# Swapping side chains on a minibinder for a polyketide cyclase

The target is a polyketide cyclase from a Novosphingobium species.

Target sequence: MGESNVQLSSFLRFAAPLAMLGCALGGAPAAGSAPAAVAQRDGSVRVAMRDFVTRVYTDRNPVVAYDRYAAKSLLDPTTGRSTERATAAAMVERFVHMPGSVFDVKNLLVDGDLAVVHYYGAFDPKKPGADVAEFFRWKNGRIVEHWAILQVRQDTKSAVP

Starting binder: MEELDRELYEILKDKEVQDRVGELFEKAYKIYHETGDPKALKMMFKLYGIMFTIEILKERFEK

All structures and outcomes here are computed, with binding judged by a predicted score rather than measured.

## Trial 1: What does p.Tyr32Phe do?

The binder's Tyr32, in helix 2, hydrogen-bonds to the target backbone at Phe123, Asp124 and Pro128, and packs against Phe123, Asp124 and Lys127.

Result: Predicted affinity decreases sharply, and no reliable complex emerges. Phenylalanine lacks only the hydroxyl, so that group's hydrogen bonding probably anchors this helix. The starting design remains the reference, the best so far.

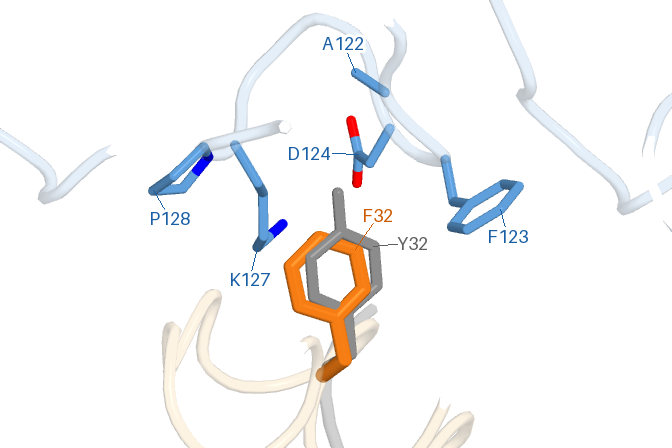
Here p.Tyr32Phe appears near target Phe123, Asp124 and Pro128, with the old side chain gray, the new orange and target residues blue. Dashes in these pictures mark polar contacts in a single prediction; the description keeps to bonds found in a majority of the models.

## Trial 2: What about p.Lys42Leu, p.Tyr48Ile and p.Phe52Ile?

In helix 3, Lys42 meets target Val152. Tyr48 rests on target Met91 and Phe95, hydrogen-bonding to the Met91 backbone, while Phe52 covers target Met20, Thr83, Ala88 and Met91.

Result: The trio is predicted to be strongly deleterious, with uncertain placement. Isoleucines may lack the rings' reach.

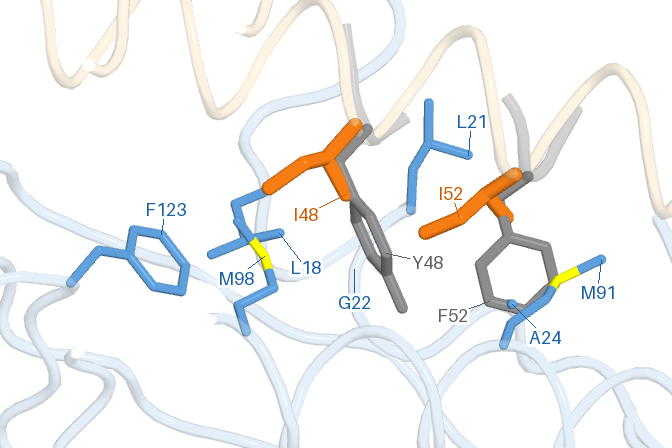
Swaps p.Phe52Ile and p.Tyr48Ile, with target Met91, Met98 and Phe123.

## Trial 3: How do p.Pro38Lys and p.Phe52Leu fare?

Pro38, early in helix 3, grazes target Val152, Arg153 and Gln154. Phe52 fills the patch around target Ala88.

Result: The pair is far inferior by the score and docks unconvincingly. Leucine may underfill the patch, or lysine may be repelled by Arg153.

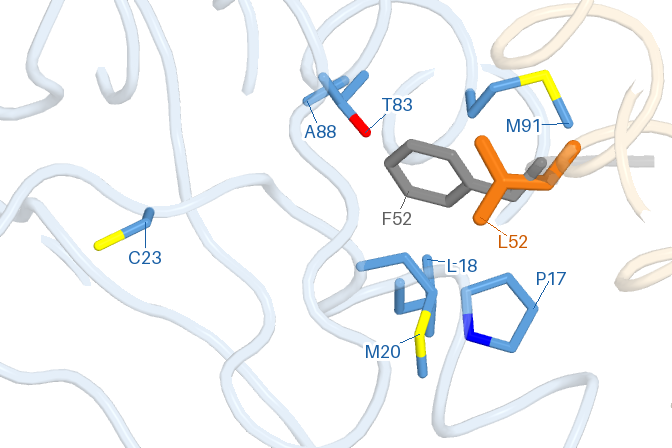
Swap p.Phe52Leu, with target Thr83, Ala88 and Met91.

## Trial 4: What follows from p.Gly36Glu, p.Tyr48Met and p.Gly49Met?

Loop residue Gly36 brushes target Lys127 and Pro128, Tyr48 bonds to target Met91, and Gly49 has no steady partner.

Result: Predicted affinity decreases greatly. The binder shifts, with Met48 on target Phe95 and Phe123 and Met49 on target Pro17 and Leu18. Lost hydrogen bonds from binder positions 48 and 33 may outweigh the new packing.

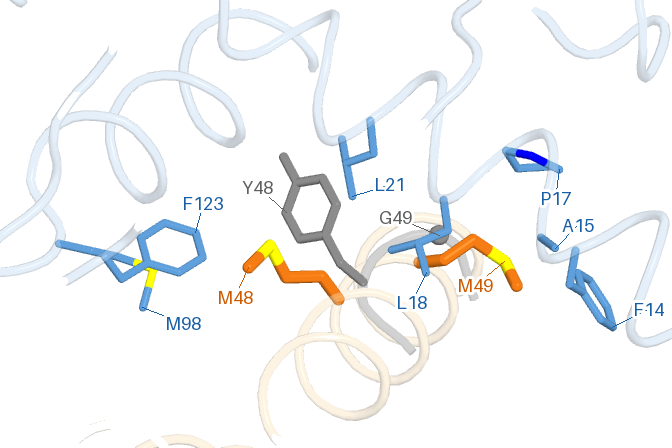
Swaps p.Tyr48Met and p.Gly49Met, with target Pro17, Leu18 and Phe123.

## Trial 5: What do p.Ile11Val, p.Phe25Trp and p.Glu34Asp change?

Ile11, in helix 1, has no lasting target contact. In helix 2, Phe25 leans on target Met98 and Glu34 skims target Lys127.

Result: The set is predicted to be deleterious. Trp25 keeps Met98, but the binder moves, perhaps to accommodate the larger ring. Its Tyr29 and His33 lose hydrogen bonds to target Pro99 and Asp124, respectively.

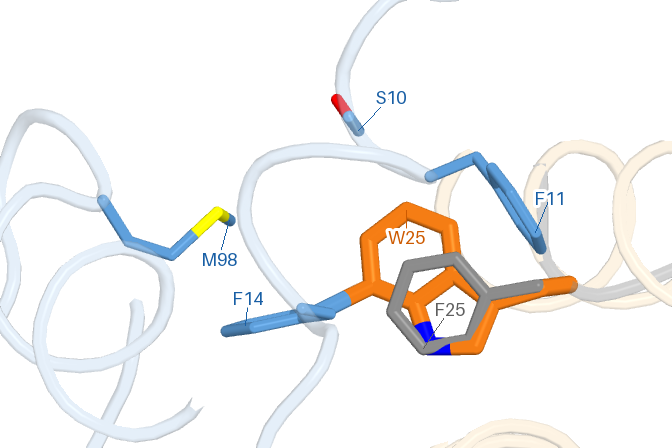
Swap p.Phe25Trp by target Met98, the old binder overlaid on the new pose.

## Trial 6: Does p.Leu4Ser matter?

Leu4, in helix 1, makes no consistent contact with the target.

Result: Predicted affinity increases, and this becomes the reference. Ser4 has no steady partner either, but the pose adjusts and binder Glu55 reaches target Met91. Any benefit seems indirect.

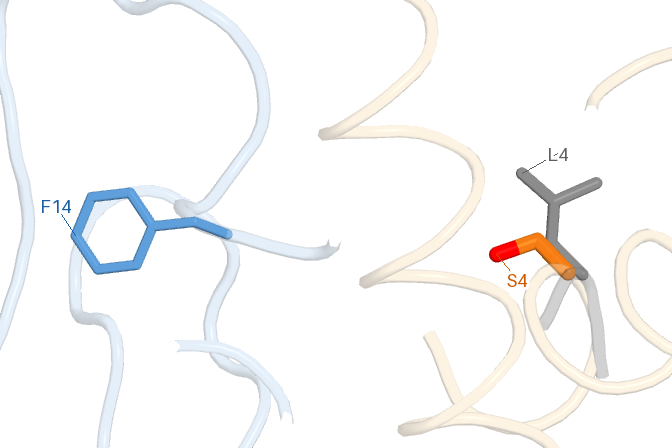
Swap p.Leu4Ser, with target Phe14.

## Trial 7: What happens with p.His33Trp and p.Gly36Tyr?

His33 hydrogen-bonds to target Phe123, Asp124 and Lys127. Gly36 sits lightly against the same loop.

Result: The pair is predicted to be highly deleterious, leaving no trustworthy pose. Bulky rings may crowd this polar junction.

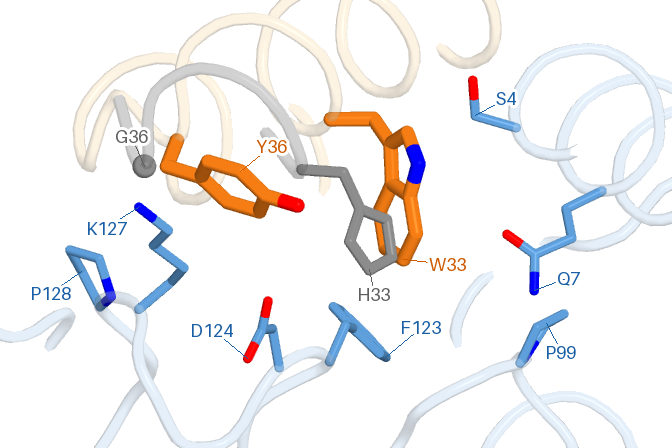
Swaps p.His33Trp and p.Gly36Tyr, with target Asp124, Lys127 and Pro128.

## Trial 8: How does p.Tyr48Lys compare?

In the reference, Tyr48 contacts target Phe14, Ala15, Met91 and Phe95, keeping its hydrogen bond to the Met91 backbone.

Result: Predicted affinity decreases steeply, and the binder's position becomes unclear. This lone swap suggests that the greasy patch suits a ring better than a flexible, charged chain.

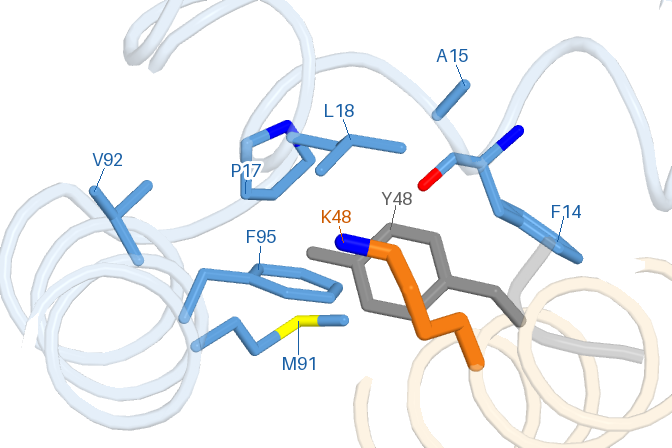
Swap p.Tyr48Lys, with target Met91, Val92 and Phe95.

## Trial 9: What comes of p.Ile50Leu and p.Thr53Leu?

In helix 3, Ile50 has no regular target partner, and Thr53 only just reaches target Arg81.

Result: The pair is superior by the score and joins Ser4 in the reference. The pose shifts and Leu53 packs on Arg81, plausibly along its hydrocarbon stem. Leu50 gains no contact, though both leucines could stabilize the helix.

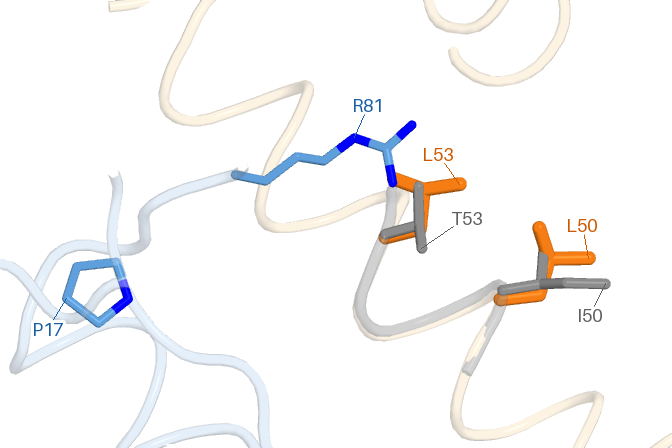
Swaps p.Thr53Leu and p.Ile50Leu, with target Pro17 and Arg81.

## Trial 10: And p.Glu26Phe, p.Gly36Gln and p.Phe52Tyr?

Glu26, in helix 2, touches target Ser4 and bonds to the backbone of target Leu8. Gly36 borders the target's Lys127 loop, and Phe52 meets target Phe14, Ala88 and Met91.

Result: These swaps are predicted to be severely deleterious, with no dependable docking. A lost hydrogen bond, a constrained loop or a buried hydroxyl could each contribute.

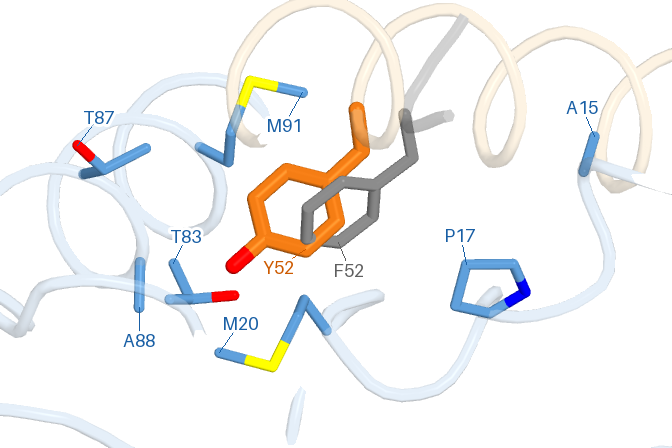
Swap p.Phe52Tyr, with target Thr83, Ala88 and Met91.

## Trial 11: What do p.Tyr48Pro and p.Leu53Phe bring?

Tyr48 lies against target Phe11, Met91 and Phe95, and Leu53 against target Arg81.

Result: Predicted affinity decreases drastically, and the arrangement is unresolved. Proline removes the aromatic ring and likely disrupts helix 3, obscuring any effect of Phe53.

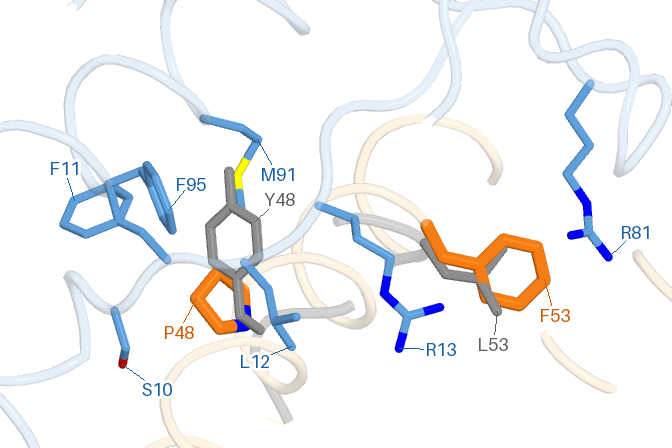
Swaps p.Tyr48Pro and p.Leu53Phe, overlaid on the earlier pose by target Arg81, Met91 and Phe95.

## Trial 12: How about p.Phe45Gln and p.Tyr48Phe?

Phe45, in helix 3, nestles among target Leu12, Phe95, Phe123, Ala130, Leu150 and Val152. Tyr48 bonds to the backbone of target Met91.

Result: The variant is much inferior by the score and lacks a credible pose. A polar amide probably suits the hydrophobic pocket poorly, and Phe48 also gives up the hydroxyl.

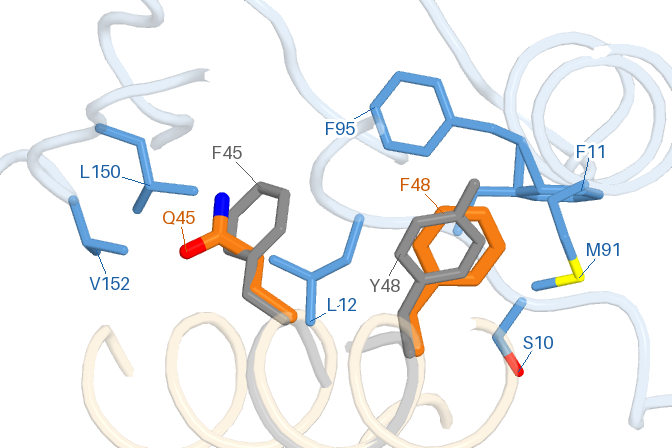
Swaps p.Tyr48Phe and p.Phe45Gln, overlaid on the earlier pose by target Met91, Phe95 and Leu150.

## Trial 13: Where do p.Leu41Tyr, p.Lys42Asn and p.Leu47Glu lead?

Leu41 fits against target Phe123, Gly129 and Val152. Lys42 also touches Val152, while Leu47 has no stable target contact.

Result: Predicted affinity decreases heavily, and placement is doubtful. Tyrosine may be too large here, and asparagine too short.

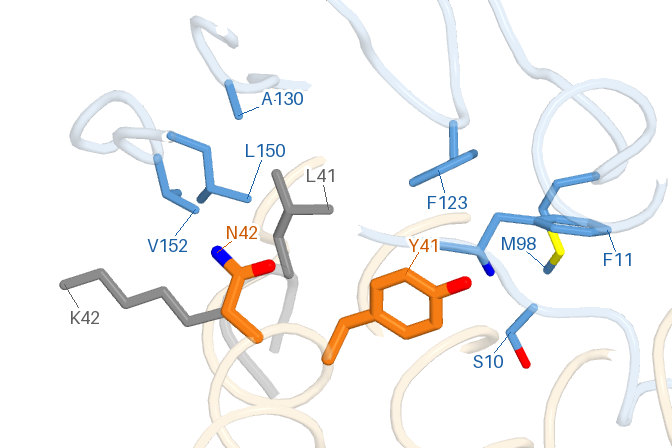
Swaps p.Leu41Tyr and p.Lys42Asn, overlaid on the earlier pose by target Phe123 and Val152.

## Trial 14: What is the effect of p.Leu8Met, p.Phe52Met and p.Ile56Leu?

Leu8, in helix 1, grazes target Arg81. Phe52 covers target Phe14, Ala88 and Met91, and Ile56 meets target Thr83.

Result: The combination is predicted to be deleterious. In a shifted pose, Met8 finds target Phe11 and Leu56 moves to Arg81. Met52 retains only Met91, suggesting an underfilled patch.

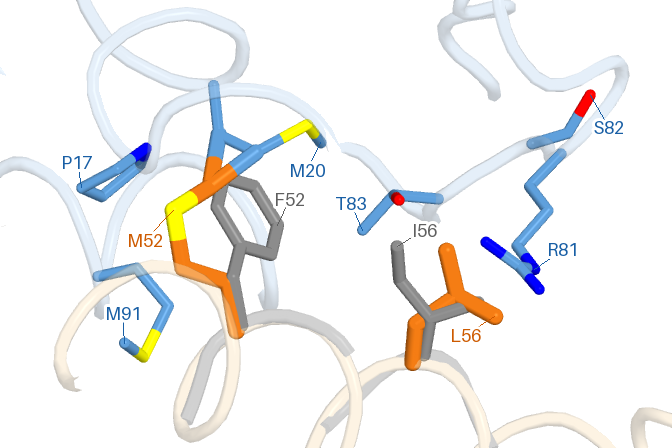
Swaps p.Phe52Met and p.Ile56Leu by target Arg81, Thr83 and Met91, the old binder overlaid on the new pose.

## Trial 15: How do p.His33Asn, p.Thr35Asn and p.Leu53Thr play out?

His33 bonds to target Asp124 and Lys127, Thr35 brushes that lysine, and Leu53 rests on target Arg81.

Result: Predicted affinity decreases substantially, and the binder shifts. Asn33 keeps its backbone bond to Lys127 but loses Asp124, while Thr53 hardly reaches Arg81. Either loss could matter.

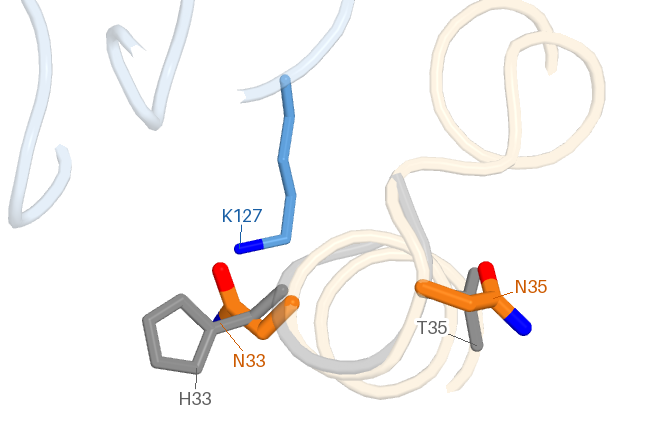
Swaps p.His33Asn and p.Thr35Asn by target Lys127, the old binder overlaid on the new pose.

## Trial 16: What do p.Glu34Met, p.Gly49Leu and p.Phe52Trp do?

Glu34 skims target Lys127, Gly49 has no steady partner, and Phe52 sits on target Phe14, Ala88 and Met91.

Result: The trio is predicted to be beneficial and enters the reference. Trp52 hydrogen-bonds to target Thr83 and packs on Thr83, Ala88, Met91 and Val92. Met34 and Leu49 add no contacts. The broad indole with its NH donor is a plausible cause, though Leu49 may also stiffen the helix.

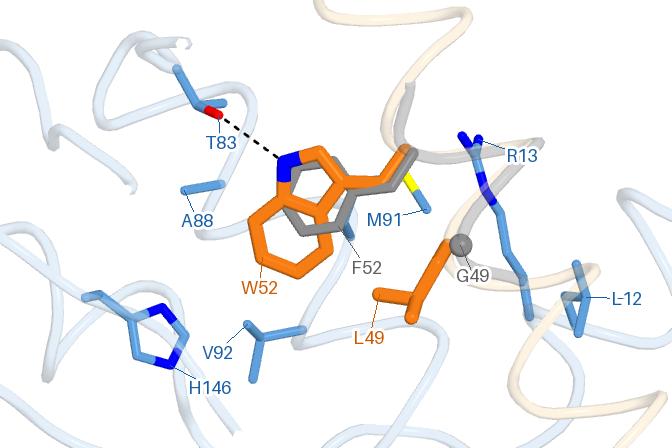
Swaps p.Phe52Trp and p.Gly49Leu, with target Thr83, Ala88, Met91 and Val92.

## Trial 17: What about p.His33Asn, p.Met51Lys and p.Trp52Phe?

His33 engages target Asp124 and Lys127, Met51 lightly touches target Met91 and Arg94, and Trp52 bonds to target Thr83.

Result: This set is far inferior by the score, with no convincing complex. Phe52 served earlier references, so its return seems an incomplete explanation. Asn33 may again miss Asp124, and Arg94 may repel Lys51.

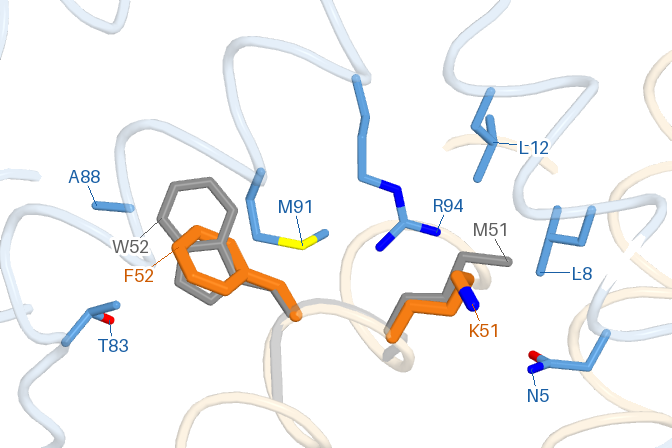
Swaps p.Trp52Phe and p.Met51Lys, overlaid on the earlier pose by target Thr83, Met91 and Arg94.

## Trial 18: Does p.Asp19Tyr make a difference?

Asp19, in helix 2, has no persistent target contact.

Result: The swap is predicted to be neutral, so the reference stands. The pose moves, but Tyr19 finds no steady partner either.

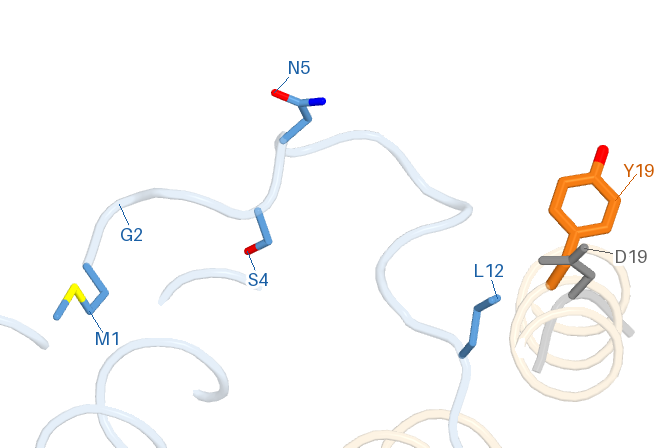
Swap p.Asp19Tyr, with target Ser4, Asn5 and Leu12.

## What this target wants

The best design comes from trial 16 and carries p.Leu4Ser, p.Glu34Met, p.Gly49Leu, p.Ile50Leu, p.Phe52Trp and p.Thr53Leu. It is far superior to the start by the score, with a confidently modelled interface.

Final binder: MEESDRELYEILKDKEVQDRVGELFEKAYKIYHMTGDPKALKMMFKLYLLMWLIEILKERFEK

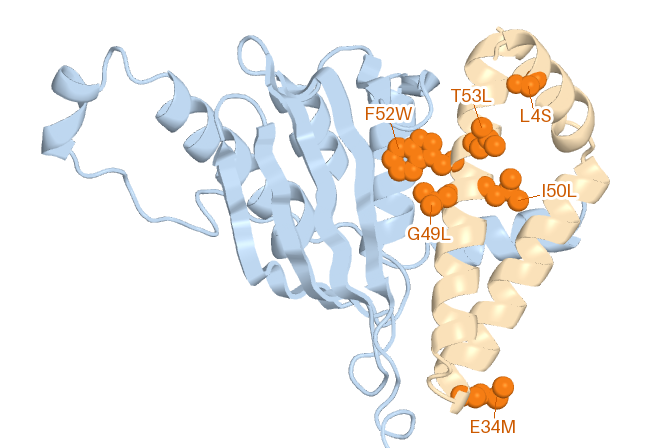
The final complex, with the target pale blue, the binder pale orange and changed side chains as orange spheres.

On helix 2, the predictions favor precise hydrogen bonding: Tyr32 with its hydroxyl, and His33, both facing the target loop from Phe123 to Pro128. Binder Phe25 and Tyr29 add packing on target Met98.

On helix 3, they favor hydrophobic coverage. Leu41, Met44 and Phe45 gather around target Phe123, while Tyr48 and Trp52 pair broad rings with hydrogen bonds near target Met91. Leu53 and Ile56 cover target Arg81, which also forms a salt bridge with binder Asp5.

The clearest things to avoid, each tested alone, are removing the Tyr32 hydroxyl and placing lysine at 48. Evidence from combined swaps also argues, less firmly, against replacing His33 or Gly36, making position 45 polar, or using a nonaromatic side chain at 52.